# A minibinder against a Bacteroides DUF4878 protein

The starting design was an 85-residue helical minibinder that laid its first helix against a DUF4878 domain-containing protein from an unclassified Bacteroides. All structures and effects described here were computed, with nothing measured in a lab.

Target sequence: MAYKFVFLQITLIICISCGRSPENEVKSSTINFARAFYSLNFQEAKKYCISGTSPEFDYYVSNITQESIDALKKAGEVQVEILDININNESLSARVKCRVTNCLKINPIEGASIVEKQSEKIYNLKKSGKDWLIDLH

Starting binder: SRARRLLNNLASYYLDRAIELARQGKSKEEIEEYLDKVIELIKNDLELAEIHRKKVKKQIRKDPKHAYYYRMMIEKIEELIKALQ

Backbone model:
Amino acid sequence: MAYKFVFLQITLIICISCGRSPENEVKSSTINFARAFYSLNFQEAKKYCISGTSPEFDYYVSNITQESIDALKKAGEVQVEILDININNESLSARVKCRVTNCLKINPIEGASIVEKQSEKIYNLKKSGKDWLIDLH
Amino acid sequence: SRARRLLNNLASYYLDRAIELARQGKSKEEIEEYLDKVIELIKNDLELAEIHRKKVKKQIRKDPKHAYYYRMMIEKIEELIKALQ
């Protein structure tokens, strides 16, 4: 009885330590990117991107104003909830749907900066070396 | 503290852009465009100004070839620090 219980515990520990789930890495990268990005921590956000920036990334950053900062000050902290994860192991790509709480929106056409209470986002990721990183197009 | 954190995040990003331009040997005008954005963001916060000055000072050791850019950036931040004291 006691030896079977201890053996089961050791086996479980070994199985857990054998591999990191791609799902957990994709989830972590998405949460870390979105939380950093919508907290205006763009240097941190870039760590979770495959390479460089994108026109959309640069457009967003260049349109941050004092009004935008003031709106974020009045809102609560950014929160990120994963809603759906789809991993394609053949192409080593992933698609993640998440919900961002307190999402700063920049000029949704002719509008001013607003903070949306919740906004759904879809991120594409690719495996780059050992890491799963956000692909900004 | 959230306000300070947001200002620091954005100022840090612009300063990193200015430092990268300096490392690439780009023009003084291009570097100053980003540095002016940093100054505007930190202009009322002595602690943030000190943090960013220290960050630029570290670049002199890492990239001595462009020390003249880093010294120019430090001088502008020190003018702000002097004004805030």

Near the binder's N-terminus, Arg2 and Arg5 formed salt bridges with the target's Glu77, and Ala3 rested on its Lys73. The binder's Leu6, Leu7, Leu10 and Tyr13 covered a largely nonpolar surface that included the target's Leu40, Phe42, Val61, Ile64, Ile69 and Leu72. The binder's Asn9 hydrogen-bonded to the backbone of the target's Ser39, and its Asp16 met the target's Gln43.

Each round changed the binder and compared it with the reference, the best design up to that point.

## The two ends of the contact

Round 1 put valine in place of Asp16, which had leaned on the target's Gln43. Predicted affinity increased greatly, and the variant became the reference. Valine touched the same glutamine, so the benefit may have come from no longer partly burying a charge that lacked a salt-bridge partner.

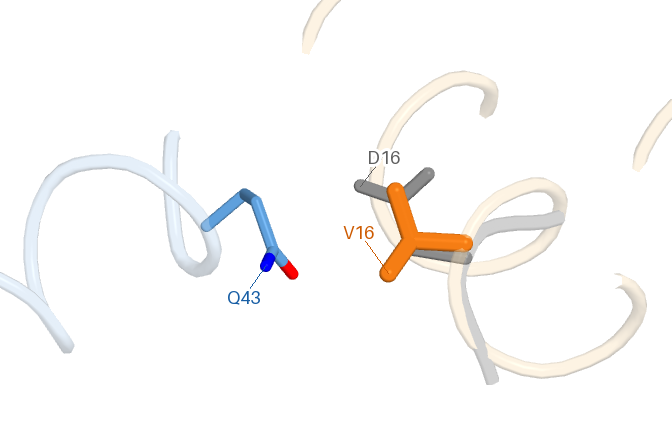
Valine in place of Asp16 beside the target's Gln43, with the old side chain gray, the new one orange and target residues blue. Each close-up shows one of several predicted models, with close polar atoms joined by dashes; some don't hold up in repeat predictions, and the text doesn't count them.

Round 2 tried tyrosine in place of Arg2, which in the reference paired with the target's Glu77 and hydrogen-bonded to the backbone of its Leu72, Ala75 and Gly76. Predicted affinity increased, and the change was carried forward. Tyrosine gave up those polar bonds and lay against Gly76 and Glu77. A flat ring probably suited this loop, where glycine leaves the backbone exposed.

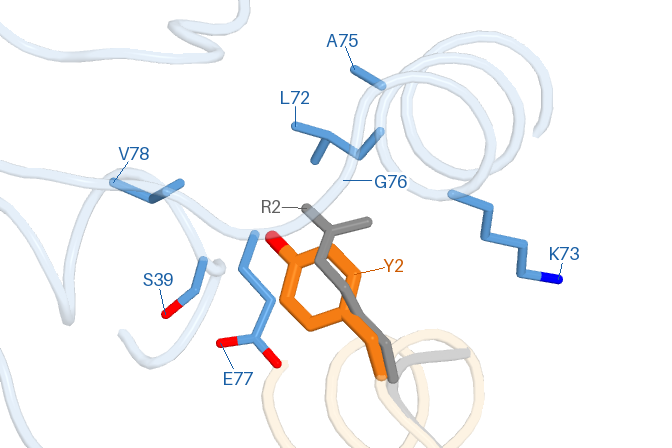
Tyrosine in place of Arg2, near the target's Leu72, Ala75, Gly76 and Glu77.

## Along the first helix

Round 3 combined glutamate in place of Arg5, the salt-bridge partner of the target's Glu77, with glutamine in place of Asn9, which bonded to the target's Ser39 backbone and touched its Leu40 and Asn41. A large decrease in predicted affinity followed, and the pair was dropped. The binder could not be placed reliably. Charge repulsion or an overlong amide could have been responsible, but this round could not separate them.

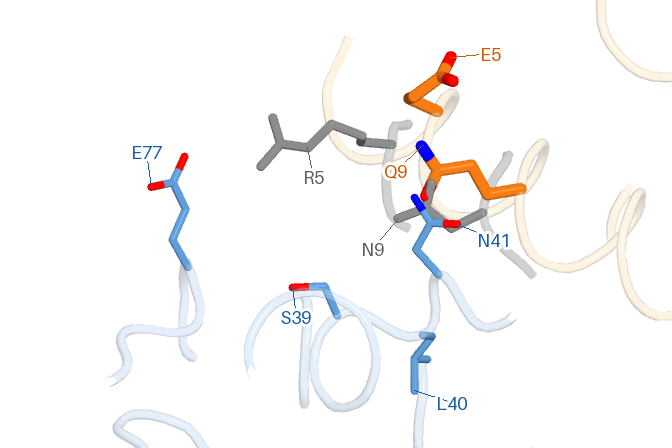
Glutamate in place of Arg5 and glutamine in place of Asn9, with the target's Ser39, Leu40, Asn41 and Glu77.

In round 4, phenylalanine went in place of Leu7, a neighbor of the target's Ile69. Predicted affinity decreased, so leucine stayed. The ring kept Ile69 and also reached the target's Gln66, while the binder's Tyr2 gained a hydrogen bond to the target's Gly76 backbone. These added contacts did not explain the loss, though the bulkier ring may have shifted the helix.

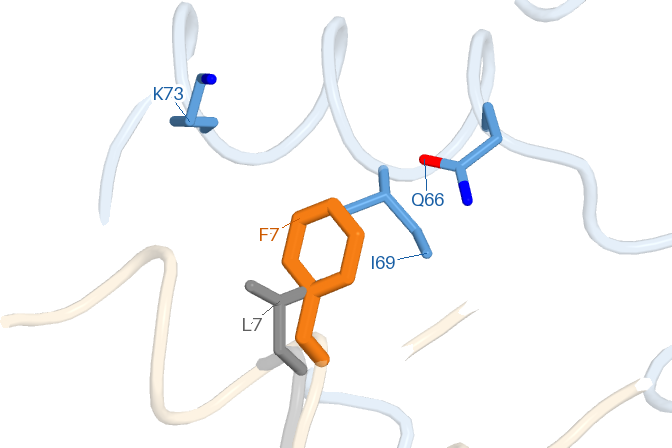
Phenylalanine in place of Leu7, near the target's Gln66, Ile69 and Lys73.

Round 5 introduced proline in place of Tyr2, which lay on the target's Gly76 and Glu77, and leucine in place of Tyr13, which met its Phe42, Gln43 and Val61. Predicted affinity decreased sharply, and neither change was kept. The modelled binding position became uncertain. Two aromatic surfaces had gone at once, so neither change could be singled out.

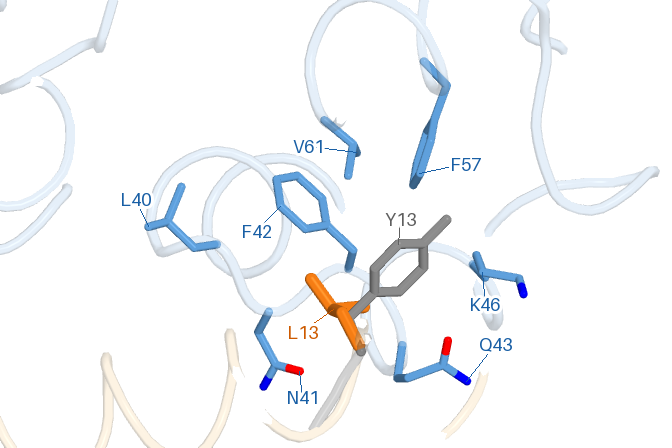
Leucine in place of Tyr13, with the variant overlaid on the earlier design's pose near the target's Phe42, Gln43 and Val61.

Round 6 placed alanine in place of Ser12, which had no consistent contact with the target. Predicted affinity was essentially unchanged, and the reference stood. Alanine only grazed the target's Gln43, suggesting that this position lay at the margin of the interface.

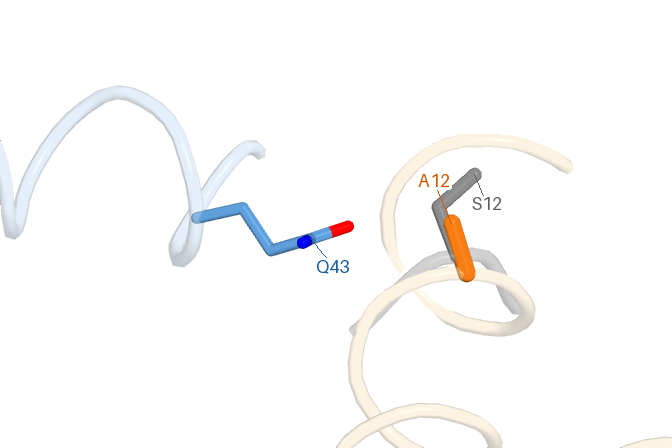
Alanine in place of Ser12, beside the target's Gln43.

The change in round 7 was glutamine in place of Tyr13, whose ring contacted the target's Phe42, Gln43 and Val61. This brought a large decrease in predicted affinity and was discarded. Glutamine still touched Phe42 and formed a hydrogen bond with Gln43, but lost Val61. An amide was probably a poor substitute for a broad ring on this nonpolar patch.

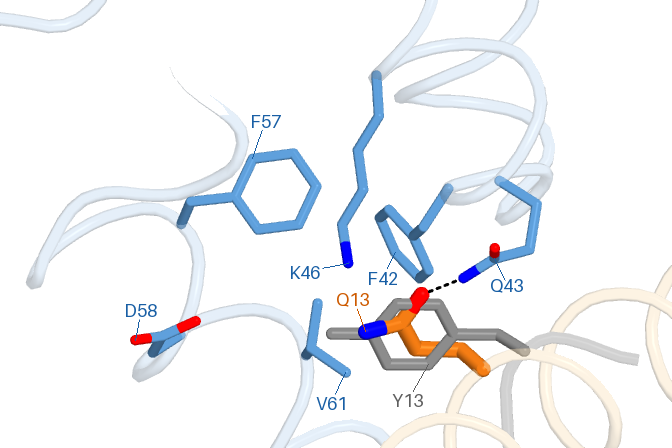
Glutamine in place of Tyr13, near the target's Phe42, Gln43 and Val61.

## The middle of the interface

Round 8 used valine in place of Leu10, which sat against the target's Phe42 and Ile64. Predicted affinity decreased, and leucine was retained. Valine contacted the target's Leu40 and Ile64 but no longer Phe42, and the binder's Tyr2 bonded to the target's Gly76 backbone. Being shorter and branched close to the main chain, valine likely filled the space less well and favored the helix less.

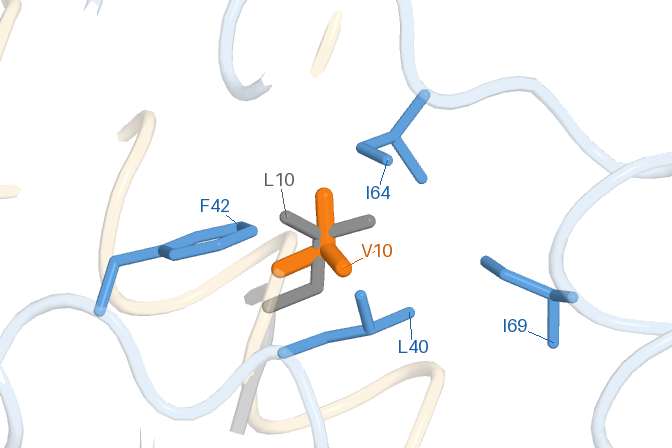
Valine in place of Leu10, among the target's Leu40, Phe42, Ile64 and Ile69.

Round 9 had threonine in place of Leu10, again at the contact with the target's Phe42 and Ile64. The decrease in predicted affinity was large, and the reference held. Only Ile64 remained in reach, although the binder's Lys37 gained a hydrogen bond to the target's Ser62 backbone. Threonine has nearly valine's shape, so its greater cost probably came from putting a hydroxyl among nonpolar groups.

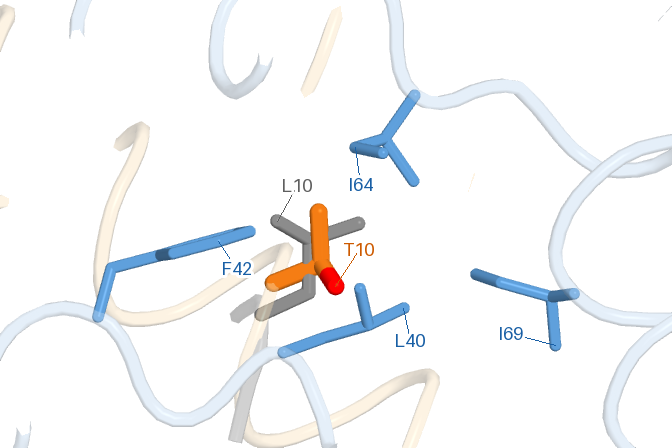
Threonine in place of Leu10, among the target's Leu40, Phe42, Ile64 and Ile69.

For round 10, tyrosine stood in place of Asn9, which bonded to the target's Ser39 backbone and nestled against its Leu40 and Asn41. Predicted affinity decreased steeply, so asparagine remained. Tyrosine kept only the Asn41 contact, while the binder's Tyr2 again bonded to the target's Gly76 backbone. The site appeared to suit a compact polar group able to reach the target's main chain.

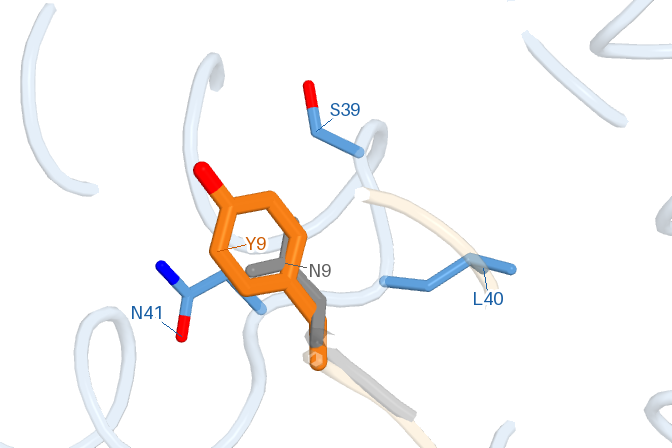
Tyrosine in place of Asn9, beside the target's Ser39, Leu40 and Asn41.

## The N-terminal turns

Round 11 tested phenylalanine in place of Tyr2, the ring on the target's Gly76 and Glu77. Predicted affinity held about level, and tyrosine stayed in the reference. Phenylalanine made the same contacts, though the binder's Leu7 lost touch with the target's Ile69. The ring therefore seemed to matter more than the hydroxyl.

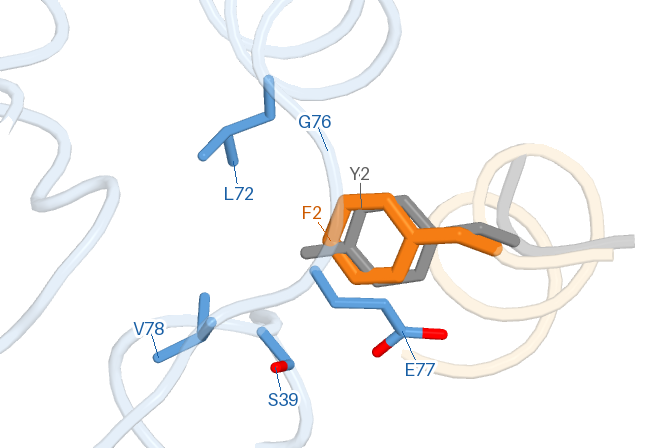
Phenylalanine in place of Tyr2, near the target's Gly76 and Glu77.

Round 12 paired lysine in place of Arg5, which bridged to the target's Glu77, with serine in place of Leu6, which contacted its Ser39, Leu40 and Leu72. Predicted affinity decreased greatly, and both were set aside. No dependable binding arrangement emerged. Lysine preserved the charge whereas serine removed nonpolar bulk, making serine the likelier cause, but neither was tested alone.

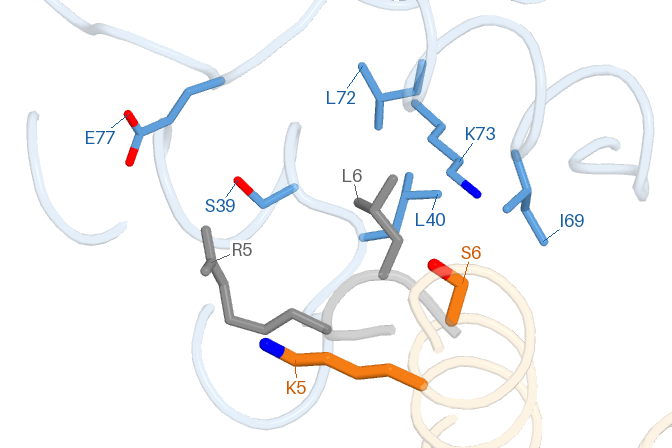
Lysine in place of Arg5 and serine in place of Leu6, with the target's Ser39, Leu40, Leu72 and Glu77.

Round 13 set asparagine in place of Leu6, at the same contact with the target's Ser39, Leu40 and Leu72. The variant showed a large decrease in predicted affinity and was not kept. Its position on the target was again uncertain. Asparagine is close to leucine in size, so this site probably required nonpolar character, consistent with the serine variant.

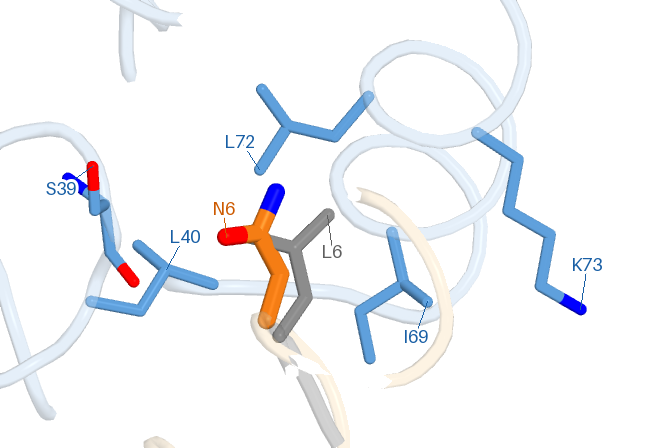
Asparagine in place of Leu6, near the target's Ser39, Leu40, Ile69 and Leu72.

## The binding face and its flanks

Round 14 joined glutamine in place of Asn9, the partner of the target's Ser39, Leu40 and Asn41, with glutamate in place of Tyr13, which covered its Phe42, Gln43 and Val61. Predicted affinity decreased heavily, leaving the reference as it was. The complex could not be modelled with confidence. A charge would be expected to suit the Phe42 patch poorly, but each change's share was unknown.

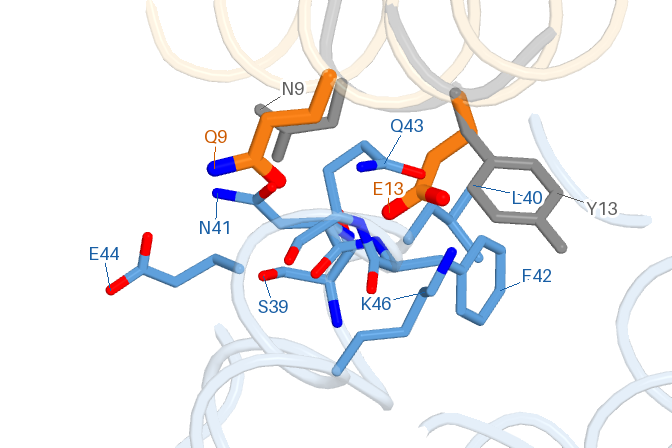
Glutamine in place of Asn9 and glutamate in place of Tyr13, with the variant overlaid on the earlier design's pose near the target's Ser39, Asn41, Phe42 and Gln43.

Round 15 brought tryptophan in place of Leu10, which touched the target's Phe42 and Ile64, and asparagine in place of Val16, which touched its Gln43. A large decrease in predicted affinity resulted, and the pair was abandoned. The binder had no well-defined placement. Tryptophan may have crowded the center, and asparagine may have undone valine's benefit, but the effects were inseparable.

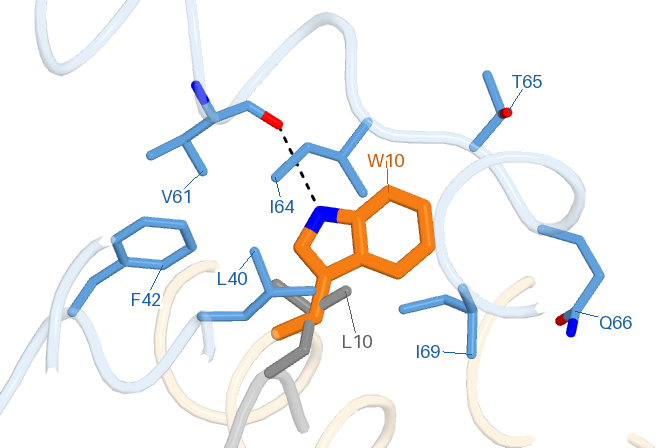
Tryptophan in place of Leu10, among the target's Leu40, Phe42, Val61 and Ile64.

Round 16 put glutamine in place of Ser12 and, on the second helix, histidine in place of Tyr34; neither original residue consistently touched the target. Predicted affinity increased, and both changes entered the reference. Glutamine merely brushed the target's Gln43, and histidine made no lasting contact. The contacts did not account for the gain, which could not be assigned to either change.

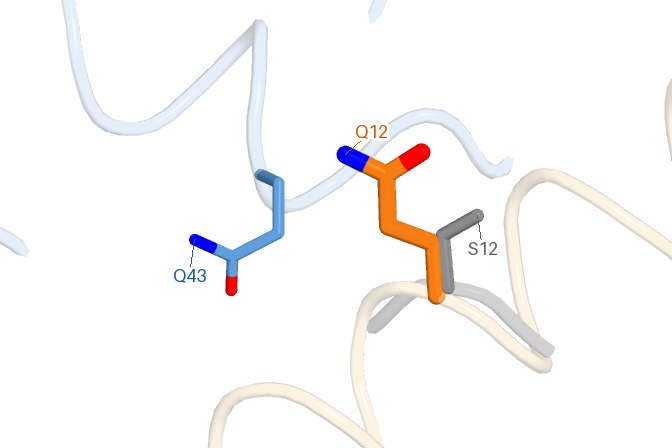
Glutamine in place of Ser12, beside the target's Gln43.

Round 17 examined glutamate in place of Arg5 on its own, at the salt bridge to the target's Glu77. Predicted affinity decreased sharply, so arginine was kept. Glutamate made no stable contact with the target, probably because attraction had turned to repulsion. This change alone might therefore have been enough to cause the loss in round 3.

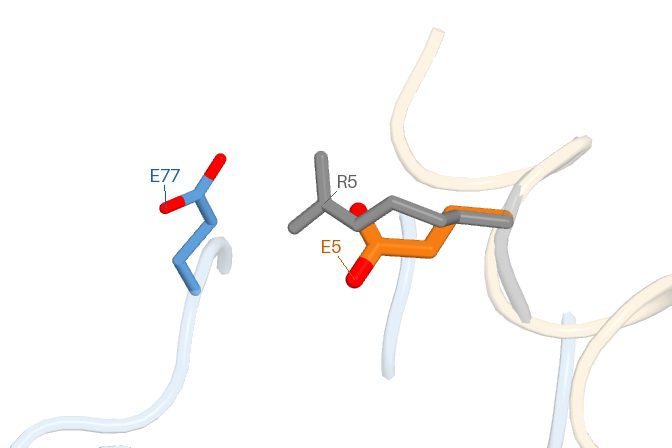
Glutamate in place of Arg5, near the target's Glu77.

Round 18 applied tyrosine in place of Asn9 to the updated reference, where asparagine still bonded to the target's Ser39 backbone and touched its Leu40 and Asn41. Once more predicted affinity decreased greatly, and the change was dropped. This time the binder could not be positioned reliably, supporting the inference that a bulky ring fitted this site poorly.

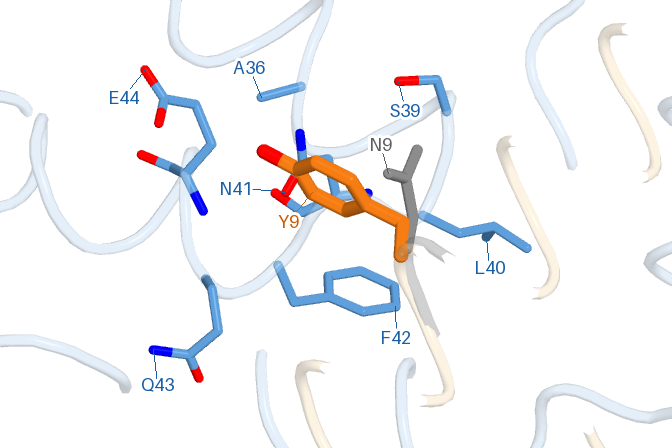
Tyrosine in place of Asn9, with the variant overlaid on the earlier design's pose near the target's Ser39, Leu40 and Asn41.

Round 19 revisited glutamine in place of Tyr13, which now rested on the target's Phe42 and Val61. Predicted affinity decreased by a wide margin, and tyrosine stayed. Glutamine kept both neighbors and hydrogen-bonded to the target's Gln43. Since it fared badly with or without the Val61 contact, the missing aromatic surface was the likelier reason in both rounds.

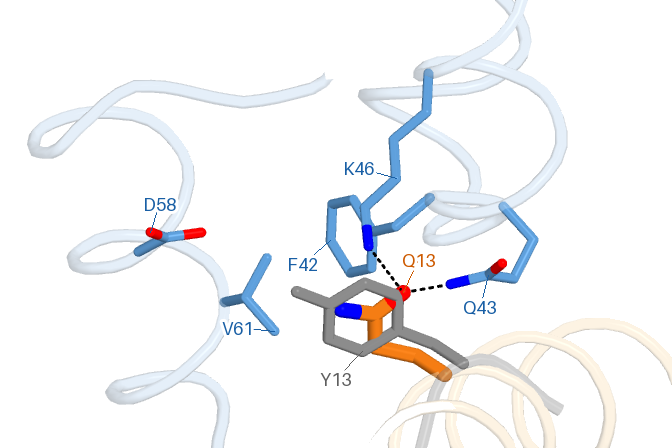
Glutamine in place of Tyr13, near the target's Phe42, Gln43 and Val61.

## What the target favored

The best design came from round 16 and carried Tyr2, Gln12, Val16 and His34. Its predicted affinity had increased greatly over the start, and its interface was modelled with confidence.

Final binder: SYARRLLNNLAQYYLVRAIELARQGKSKEEIEEHLDKVIELIKNDLELAEIHRKKVKKQIRKDPKHAYYYRMMIEKIEELIKALQ

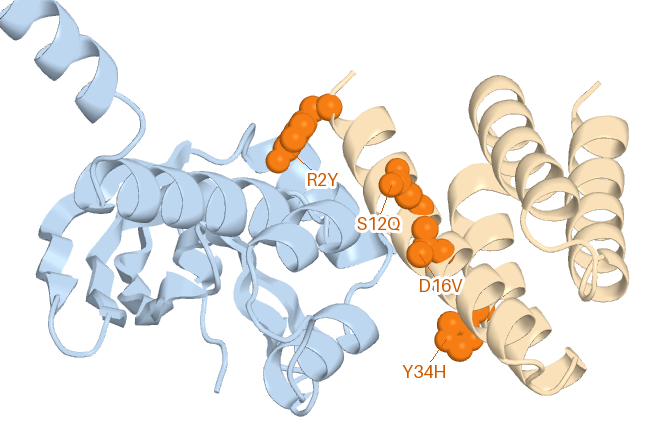
The whole final complex, with the target pale blue, the binder pale orange and side chains that differ from the start as orange spheres.

The predictions favored a helix with a nonpolar center. That meant leucine at binder position 6 against the target's Leu40 and Leu72, at 7 against its Ile69, and at 10 against its Phe42 and Ile64, with tyrosine at 13 over its Phe42 and Val61. They also favored two polar anchors: arginine at 5 for the target's Glu77, and asparagine at 9 for its Ser39 backbone. At the ends, they preferred an aromatic ring at 2 on the target's Gly76 and Glu77, and valine over aspartate at 16 beside its Gln43. Gln12 and His34 were supported only as a pair.

The predictions argued against polar side chains at binder positions 6, 10 and 13, a negative charge at 5, a bulky ring at 7 or 9, and a shorter side chain at 10. Extra hydrogen bonds did not make up for lost nonpolar packing in these models.